Designing an antibody Fv against a HicA family toxin

How can a binder cover a surface where hydrophobic side chains lie among amides and charges of both signs? Burying nonpolar groups is favorable, but polar groups that lose their water need new partners. This is the problem posed by a largely helical site on the type II toxin-antitoxin system HicA family toxin from Halovivax. All structures and binding effects here are model predictions, and experiments might show otherwise.

Target sequence: MSRRTYSGDDVMRVLVNSGPFYVDRVNGDHFILRWEPPADHDSDARTVPVPRHDELSTGTLRKVGSQAGMKDFQLFLDWLDRNL

Starting Fv: VH: EVQLQESGPSLVKPSQTLSLTCSVTGDSIPIVIVSWIRKFPGNKLEYMGYILNERNIYYHPSLKSRISITRDTSKNQYYLQLNSVTTEDTATYYCARTPKHYWGQGTSVTVSS VL: DIVLTQSPATLSVTPGDSVSLSCRASQSVSKLLHWYQQKSHESPRLLIKYGTTLDSGIPSRFSGSGSGTDFTLSINSVETEDFGMYFCQQRDSEPQTFGGGTKLEIK

Computed backbone of the complex, before any changes:
Amino acid sequence: MSRRTYSGDDVMRVLVNSGPFYVDRVNGDHFILRWEPPADHDSDARTVPVPRHDELSTGTLRKVGSQAGMKDFQLFLDWLDRNL
Amino acid sequence: EVQLQESGPSLVKPSQTLSLTCSVTGDSIPIVIVSWIRKFPGNKLEYMGYILNERNIYYHPSLKSRISITRDTSKNQYYLQLNSVTTEDTATYYCARTPKHYWGQGTSVTVSS
Amino acid sequence: DIVLTQSPATLSVTPGDSVSLSCRASQSVSKLLHWYQQKSHESPRLLIKYGTTLDSGIPSRFSGSGSGTDFTLSINSVETEDFGMYFCQQRDSEPQTFGGGTKLEIK
């Protein structure tokens, strides 16, 4: 079966619209996504660089999913698919 | 402080096009998603769609043939256009912004002859 | 589409009572479920995000629990300002959907 491709915009909009992230800034070829817990929360903040390419490699997708806190890559892709 | 305000006509005739504007002020986040939601008489809420940018727009499948969501970044305004309206489109229309899920005050639209 | 079923439709209570409102999803939405309050003549206000996280500025008498398909909003010692409508929303899958609401009213 053919694999779906994902752009940086696709990944960014799912992380922002479904997930808890916001775009902190744009650095050259990357969106810098950030999630900060409330001040009294005991979780670490997350920073997730997402390349602004029209097609992200599988290796890049794995890294983005991991940095976003998704421990299972296929679950990350499934999540993207049901929001795109 | 981020504020969203919907505006547009309160009365639209059947078969006409409903056009609404969402004006956003006080926002410091450089990239956001703006959604349109409507609340029907009887309190049922329907998510209509959203815009991230001109290449990344989502429309609810039941509305896809007659809805348009656009924006003007220079004015920080977002637009909803709903074509060929019927009385079933009578609702209060809201815009909302992600992240943090700020909602506008809502604007009531009646579709009637 | 994911259907969110809220129960009860109406809950009549006296201030000081503790209550629980149910939202049940037709399939798993993980923790991607939010709770809103809408009082008369106001816009919806986010109370609980991601199933359990209290939004900033929301009184601690509100709490959320659950994941997957069964979610609960709890209000410990209802105050007169709490009467109004409560909606759940899932953001796990497009199209995003809302529950039918629970009306919290004075007995």

Numbering is sequential along each chain. Binder residues are marked VH or VL, and unmarked residues belong to the target. The parent is the best design so far.

Trial 1. What does VL L32F+R91H, in CDR-L1 and CDR-L3, do to the starting design?

Result: It is predicted to destabilize the complex greatly. In the parent, VL L32 rests against target W79, while VL R91 hydrogen-bonds to N17 and, through its backbone, to S18. Histidine may be too short to reach N17, but the variant has no reliable pose to confirm this.

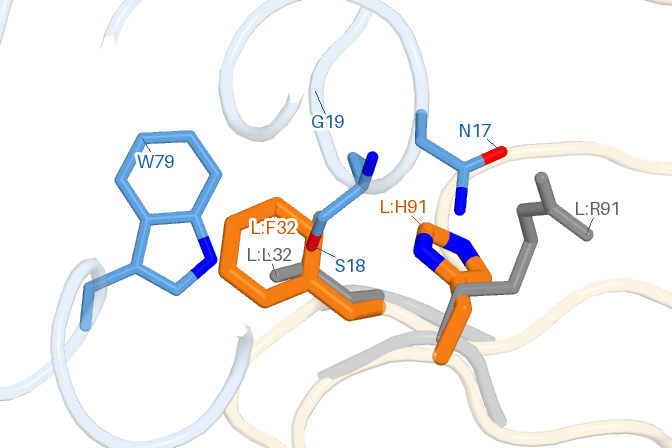
VL L32F+R91H laid onto the parent's pose near target N17, S18 and W79, with old side chains gray, new ones orange and target residues blue. Throughout, dashed lines are the polar contacts of just the one model drawn; some don't hold up in repeat predictions, and the text doesn't count them.

Trial 2. How does VH P30T+T98I, in CDR-H1 and CDR-H3, fare?

Result: Predicted affinity is far lower. VH P30 only grazes target V23 and D24, whereas VH T98 lies against V16 and N17 and hydrogen-bonds to the latter. Isoleucine has no hydroxyl for that bond, a plausible cost, although the variant's placement is uncertain and losing proline could also matter.

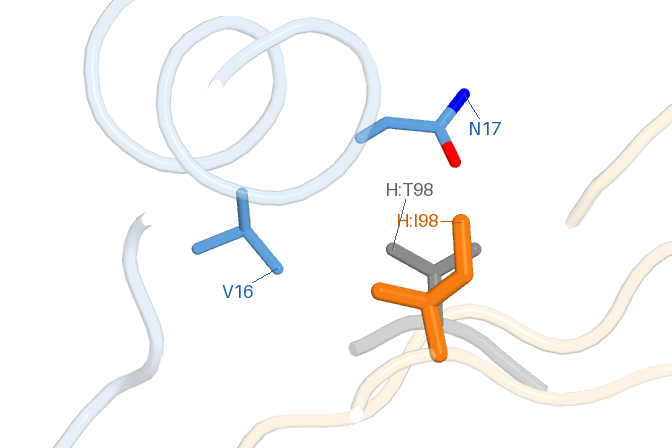
VH T98I overlaid on the parent's pose beside target V16 and N17.

Trial 3. What follows from VH L52I + VL D92E, in CDR-H2 and CDR-L3?

Result: The calculation strongly disfavors the pair. The parent sets VH L52 against target M12 and R13, and VL D92 forms a salt bridge with R82. No dependable pose emerges, which suggests that branching or reach matters even when hydrophobicity and charge are preserved.

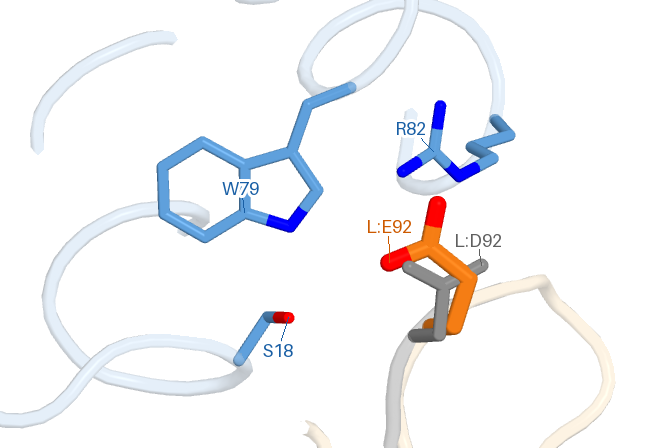
VL D92E on the parent's pose, with target S18, W79 and R82.

Trial 4. What happens with VL L32V+D92F?

Result: The modelled interface deteriorates sharply. Valine shortens the side chain that meets target W79, and phenylalanine removes the charge paired with R82. Either could be costly, but the new contacts cannot be established.

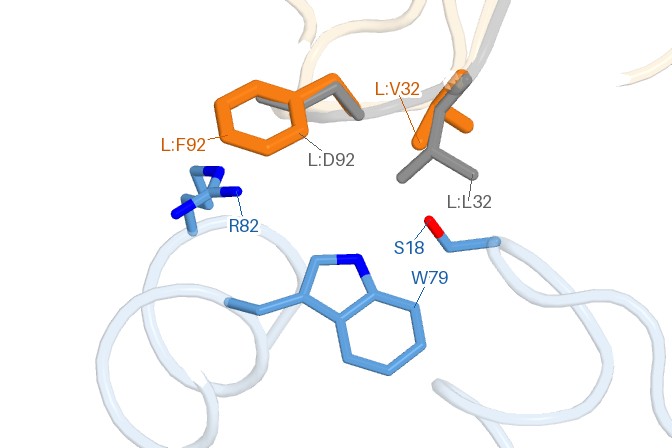
VL L32V+D92F superimposed on the parent's pose near target W79 and R82.

Trial 5. How does CDR-H1 respond to VH I31V+I33Y?

Result: Predicted affinity is much lower. In the parent, VH I31 touches the hydrophobic group of target M12, V23 and F31, and VH I33 covers R13, V16 and N17. One side chain shrinks as the other grows, and without a trustworthy pose neither can take the blame alone.

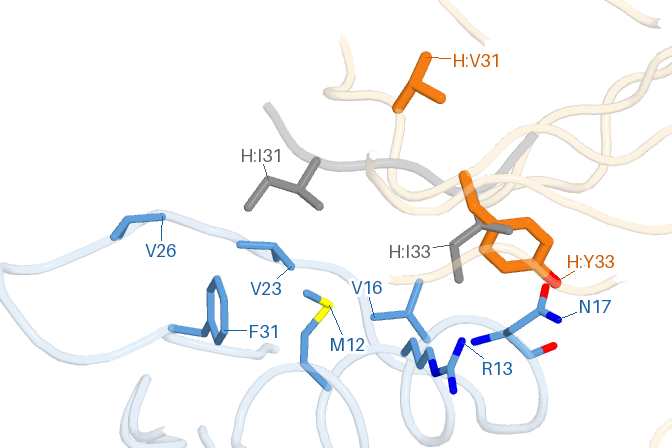
VH I31V+I33Y on the parent's pose among target M12, R13, V16, N17, V23 and F31.

Trial 6. What is the effect of VH I33V + VL D92N?

Result: A large destabilization of the complex is predicted. Valine offers less surface to the target helix bearing R13, V16 and N17, and neutral asparagine cannot keep the salt bridge to R82. These are chemical inferences, since the binding geometry is unresolved.

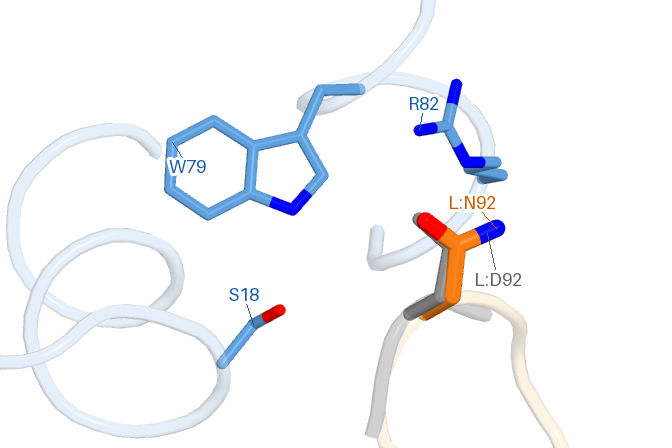
VL D92N laid onto the parent's pose beside target W79 and R82.

Trial 7. What does VH P99E + VL L32D, in CDR-H3 and CDR-L1, produce?

Result: This pair is heavily disfavored by the calculation. VH P99 contacts target Y22 and VL L32 contacts W79, so both mutations put an acid where a nonpolar residue meets an aromatic ring. Desolvating those charges is probably expensive, though the model settles on no clear arrangement.

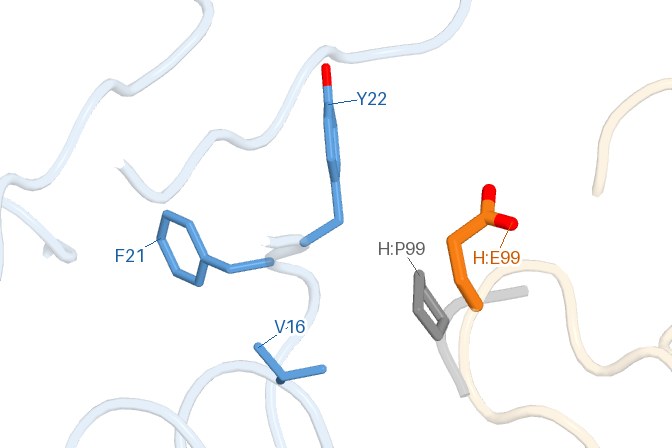
VH P99E overlaid on the parent's pose near target V16, F21 and Y22.

Trial 8. What happens with VH I33Y+Y50D, in CDR-H1 and CDR-H2?

Result: The modelled interface improves, and this variant becomes the parent. VH Y33 covers target R13, V16 and N17 as isoleucine does. At VH position 50, a ring lying against R13 and N17 gives way to an aspartate that forms a salt bridge with R13.

Elsewhere, R13 gains a contact with VH Y58 and a salt bridge with VL E94, and N17 gains a hydrogen bond with VL Q96. In exchange, VH I31 leaves M12, VH L52 leaves R13, and VH N53 loses its hydrogen bond to D9. Pairing the arginine's charge plausibly outweighs these losses. Because VH I33Y also appears in trial 5, its accompanying mutation evidently matters, and the smaller aspartate may make room for the new ring.

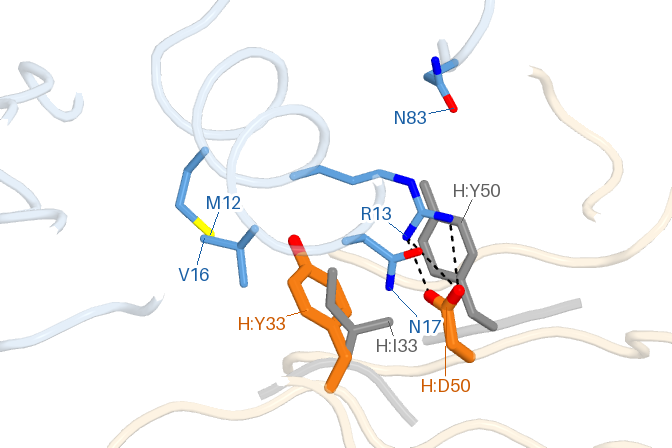
VH I33Y+Y50D with target R13, V16 and N17.

Trial 9. How does the new parent respond to VH P30N+D50S?

Result: Predicted affinity falls steeply. VH S50 hydrogen-bonds to target R13 in place of the salt bridge, and VH N56 gains a contact with that arginine. VH N30 loses proline's faint touch on V23 and D24. A neutral hydrogen bond seems a poor substitute for the charge pair, although a change in CDR-H1 shape could contribute.

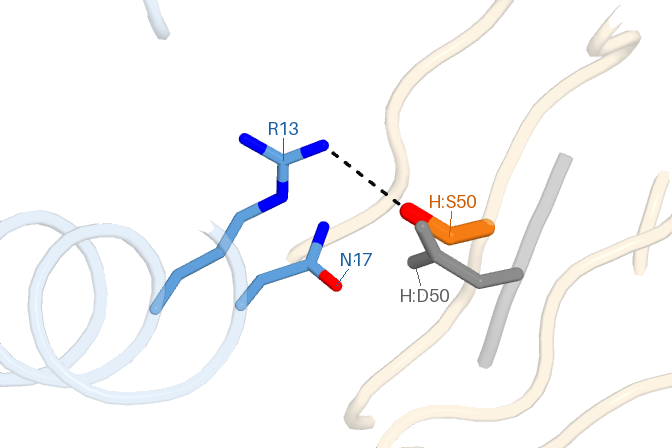
VH D50S beside target R13 and N17.

Trial 10. What follows from VH P99I + VL E94Q, in CDR-H3 and CDR-L3?

Result: The pair is predicted to stabilize the complex, and both mutations are carried forward. VH I99 keeps the contact with target Y22. VL Q94 gives up the salt bridge to R13 but retains the main-chain hydrogen bond with R82 and the contact with N83.

Meanwhile, VH D50 gains a hydrogen bond to N17, VH N56 gains one to R13, and VH R55 forms a salt bridge with D9, while VL T53 loses touch with P38. Isoleucine may suit the aromatic neighbor better, and R13, already paired with VH D50, may not need another acid. Neither mutation is tested alone, so the credit cannot be divided.

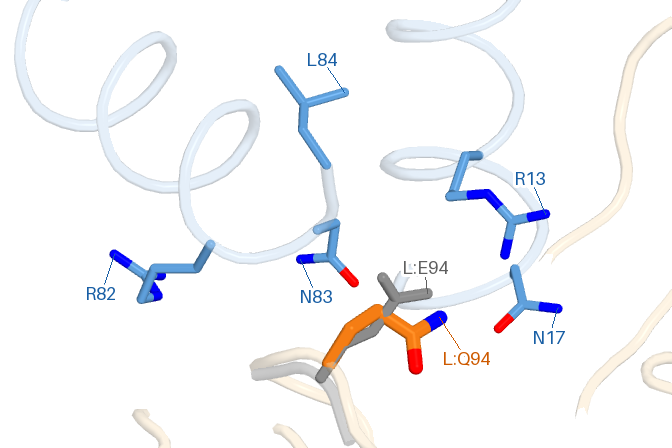
VL E94Q with target R13, N17, R82 and N83.

Trial 11. What is the effect of VH D50Y + VL Q94E, which restores the starting residues at both positions?

Result: The reversal is strongly disfavored by the calculation. It removes the aspartate that links target R13 and N17, and no convincing pose remains. An acid at VL position 94 apparently cannot compensate, and tyrosines at VH positions 33 and 50 might crowd each other.

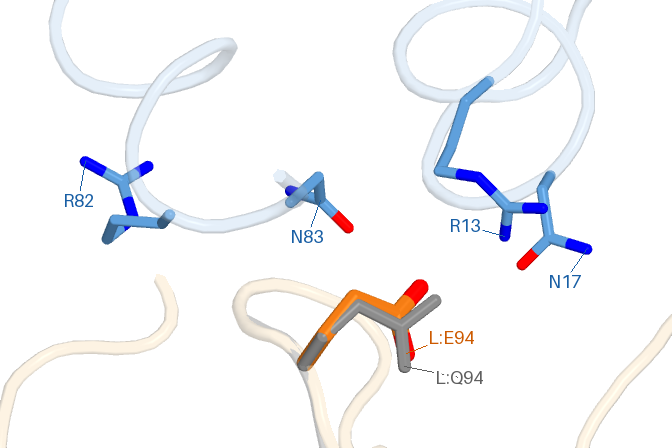
VL Q94E on the parent's pose near target R13, R82 and N83.

Trial 12. How does VH Y33F+N56H, in CDR-H1 and CDR-H2, fare?

Result: The modelled interface deteriorates greatly. In the current parent, VH Y33 hydrogen-bonds to the backbone of target R13. Phenylalanine keeps the packing and adds M12 but loses that bond. VH H56 lies against D9 and M12 and hydrogen-bonds to D9, replacing asparagine's bonds to R13 and the D9 backbone. The added packing seems not to repay the loss of specific polar contacts.

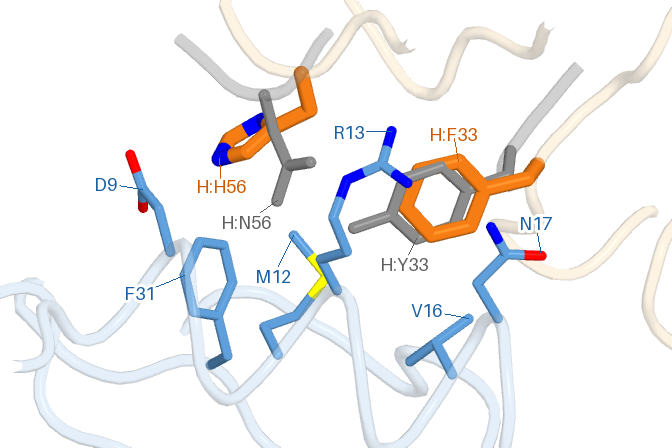
VH Y33F+N56H among target D9, M12, R13, V16 and N17.

Trial 13. What does VH Y33L + VL R91Y do?

Result: Predicted affinity is far lower than the parent's. Leucine lacks the hydroxyl that VH Y33 offers the target R13 backbone, and tyrosine may not reproduce the bond from VL R91 to the N17 backbone. The pose is too uncertain to test either explanation.

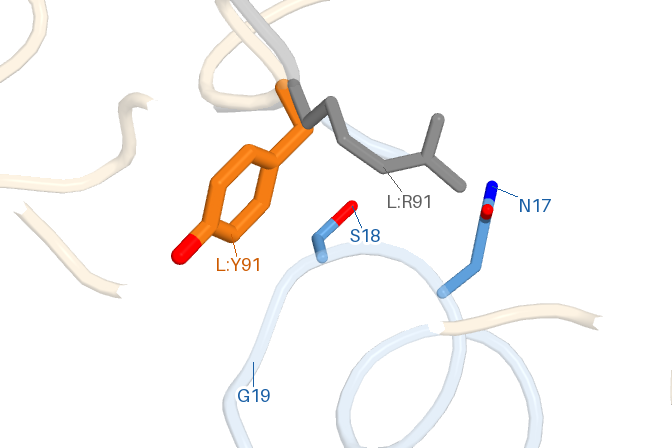
VL R91Y beside target N17, S18 and G19.

Trial 14. What comes of VH N56Y + VL Q94E?

Result: These mutations are predicted to destabilize the complex severely. A bulky ring replaces the small amide linking target D9 and R13, and an acid returns near R13. Disruption of that polar network is a reasonable guess, but no firm contacts are available to support it.

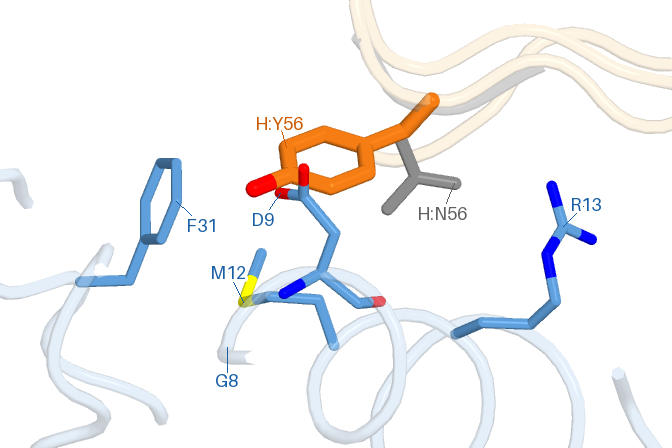
VH N56Y superimposed on the parent's pose near target D9, M12 and R13.

Trial 15. How does VL Y50F+D92E, in CDR-L2 and CDR-L3, compare with the parent?

Result: The calculation disfavors it by a wide margin. VL Y50 lies over target G19 and P20 and hydrogen-bonds to the G19 backbone, which a phenylalanine side chain cannot do. Glutamate lengthens the acid facing R82. As in trial 3, the variant cannot be placed reliably, casting suspicion on VL D92E without isolating it.

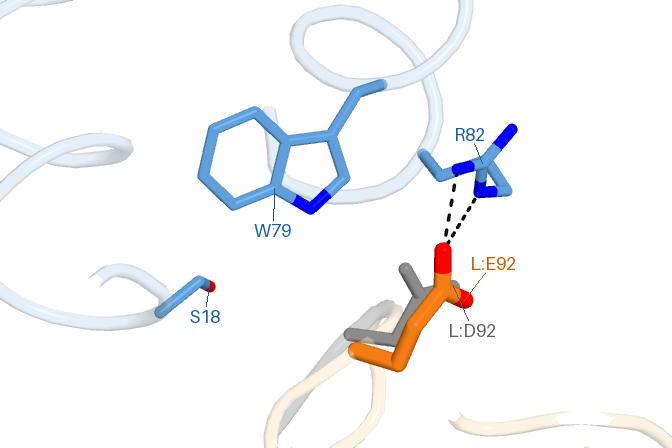
VL D92E with target S18, W79 and R82.

The best design is therefore that of trial 10, carrying VH I33Y+Y50D+P99I + VL E94Q. Its predicted affinity is far higher than that of the starting Fv, and its interface is modelled with confidence.

Final Fv: VH: EVQLQESGPSLVKPSQTLSLTCSVTGDSIPIVYVSWIRKFPGNKLEYMGDILNERNIYYHPSLKSRISITRDTSKNQYYLQLNSVTTEDTATYYCARTIKHYWGQGTSVTVSS VL: DIVLTQSPATLSVTPGDSVSLSCRASQSVSKLLHWYQQKSHESPRLLIKYGTTLDSGIPSRFSGSGSGTDFTLSINSVETEDFGMYFCQQRDSQPQTFGGGTKLEIK

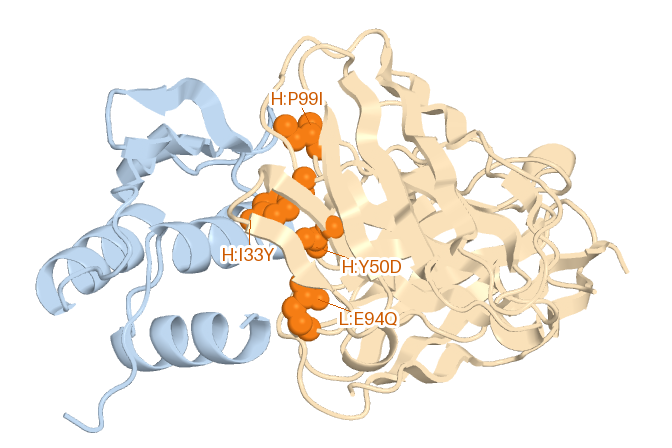
The whole final complex, with the target pale blue, the binder pale orange and side chains that differ from the start as orange spheres.

What, then, does this target want from a binder? The predictions favor a polar network around the helix bearing target D9, R13 and N17. It uses an aspartate at VH 50 to pair with R13, a tyrosine at VH 33 to supply both packing and a hydrogen bond, a small amide at VH 56, and VH R55 opposite D9 and D54. In that setting, neutral glutamine is favored at VL 94. Nonpolar side chains meet the hydrophobic and aromatic patches: VH I31 at V23, VH L52 at M12, VH I99 at Y22 and VL L32 at W79.

The predictions also favor keeping VH T98 and VL R91 beside N17, the VL Y50 hydroxyl at G19, and the short acid VL D92 at R82. They argue against placing acids by the aromatic residues, removing hydrogen-bonding hydroxyls, and enlarging the small polar residues at VH 50, VH 56 and VL 92. Since every trial pairs its mutations, these preferences are firmer for the combinations than for any single position.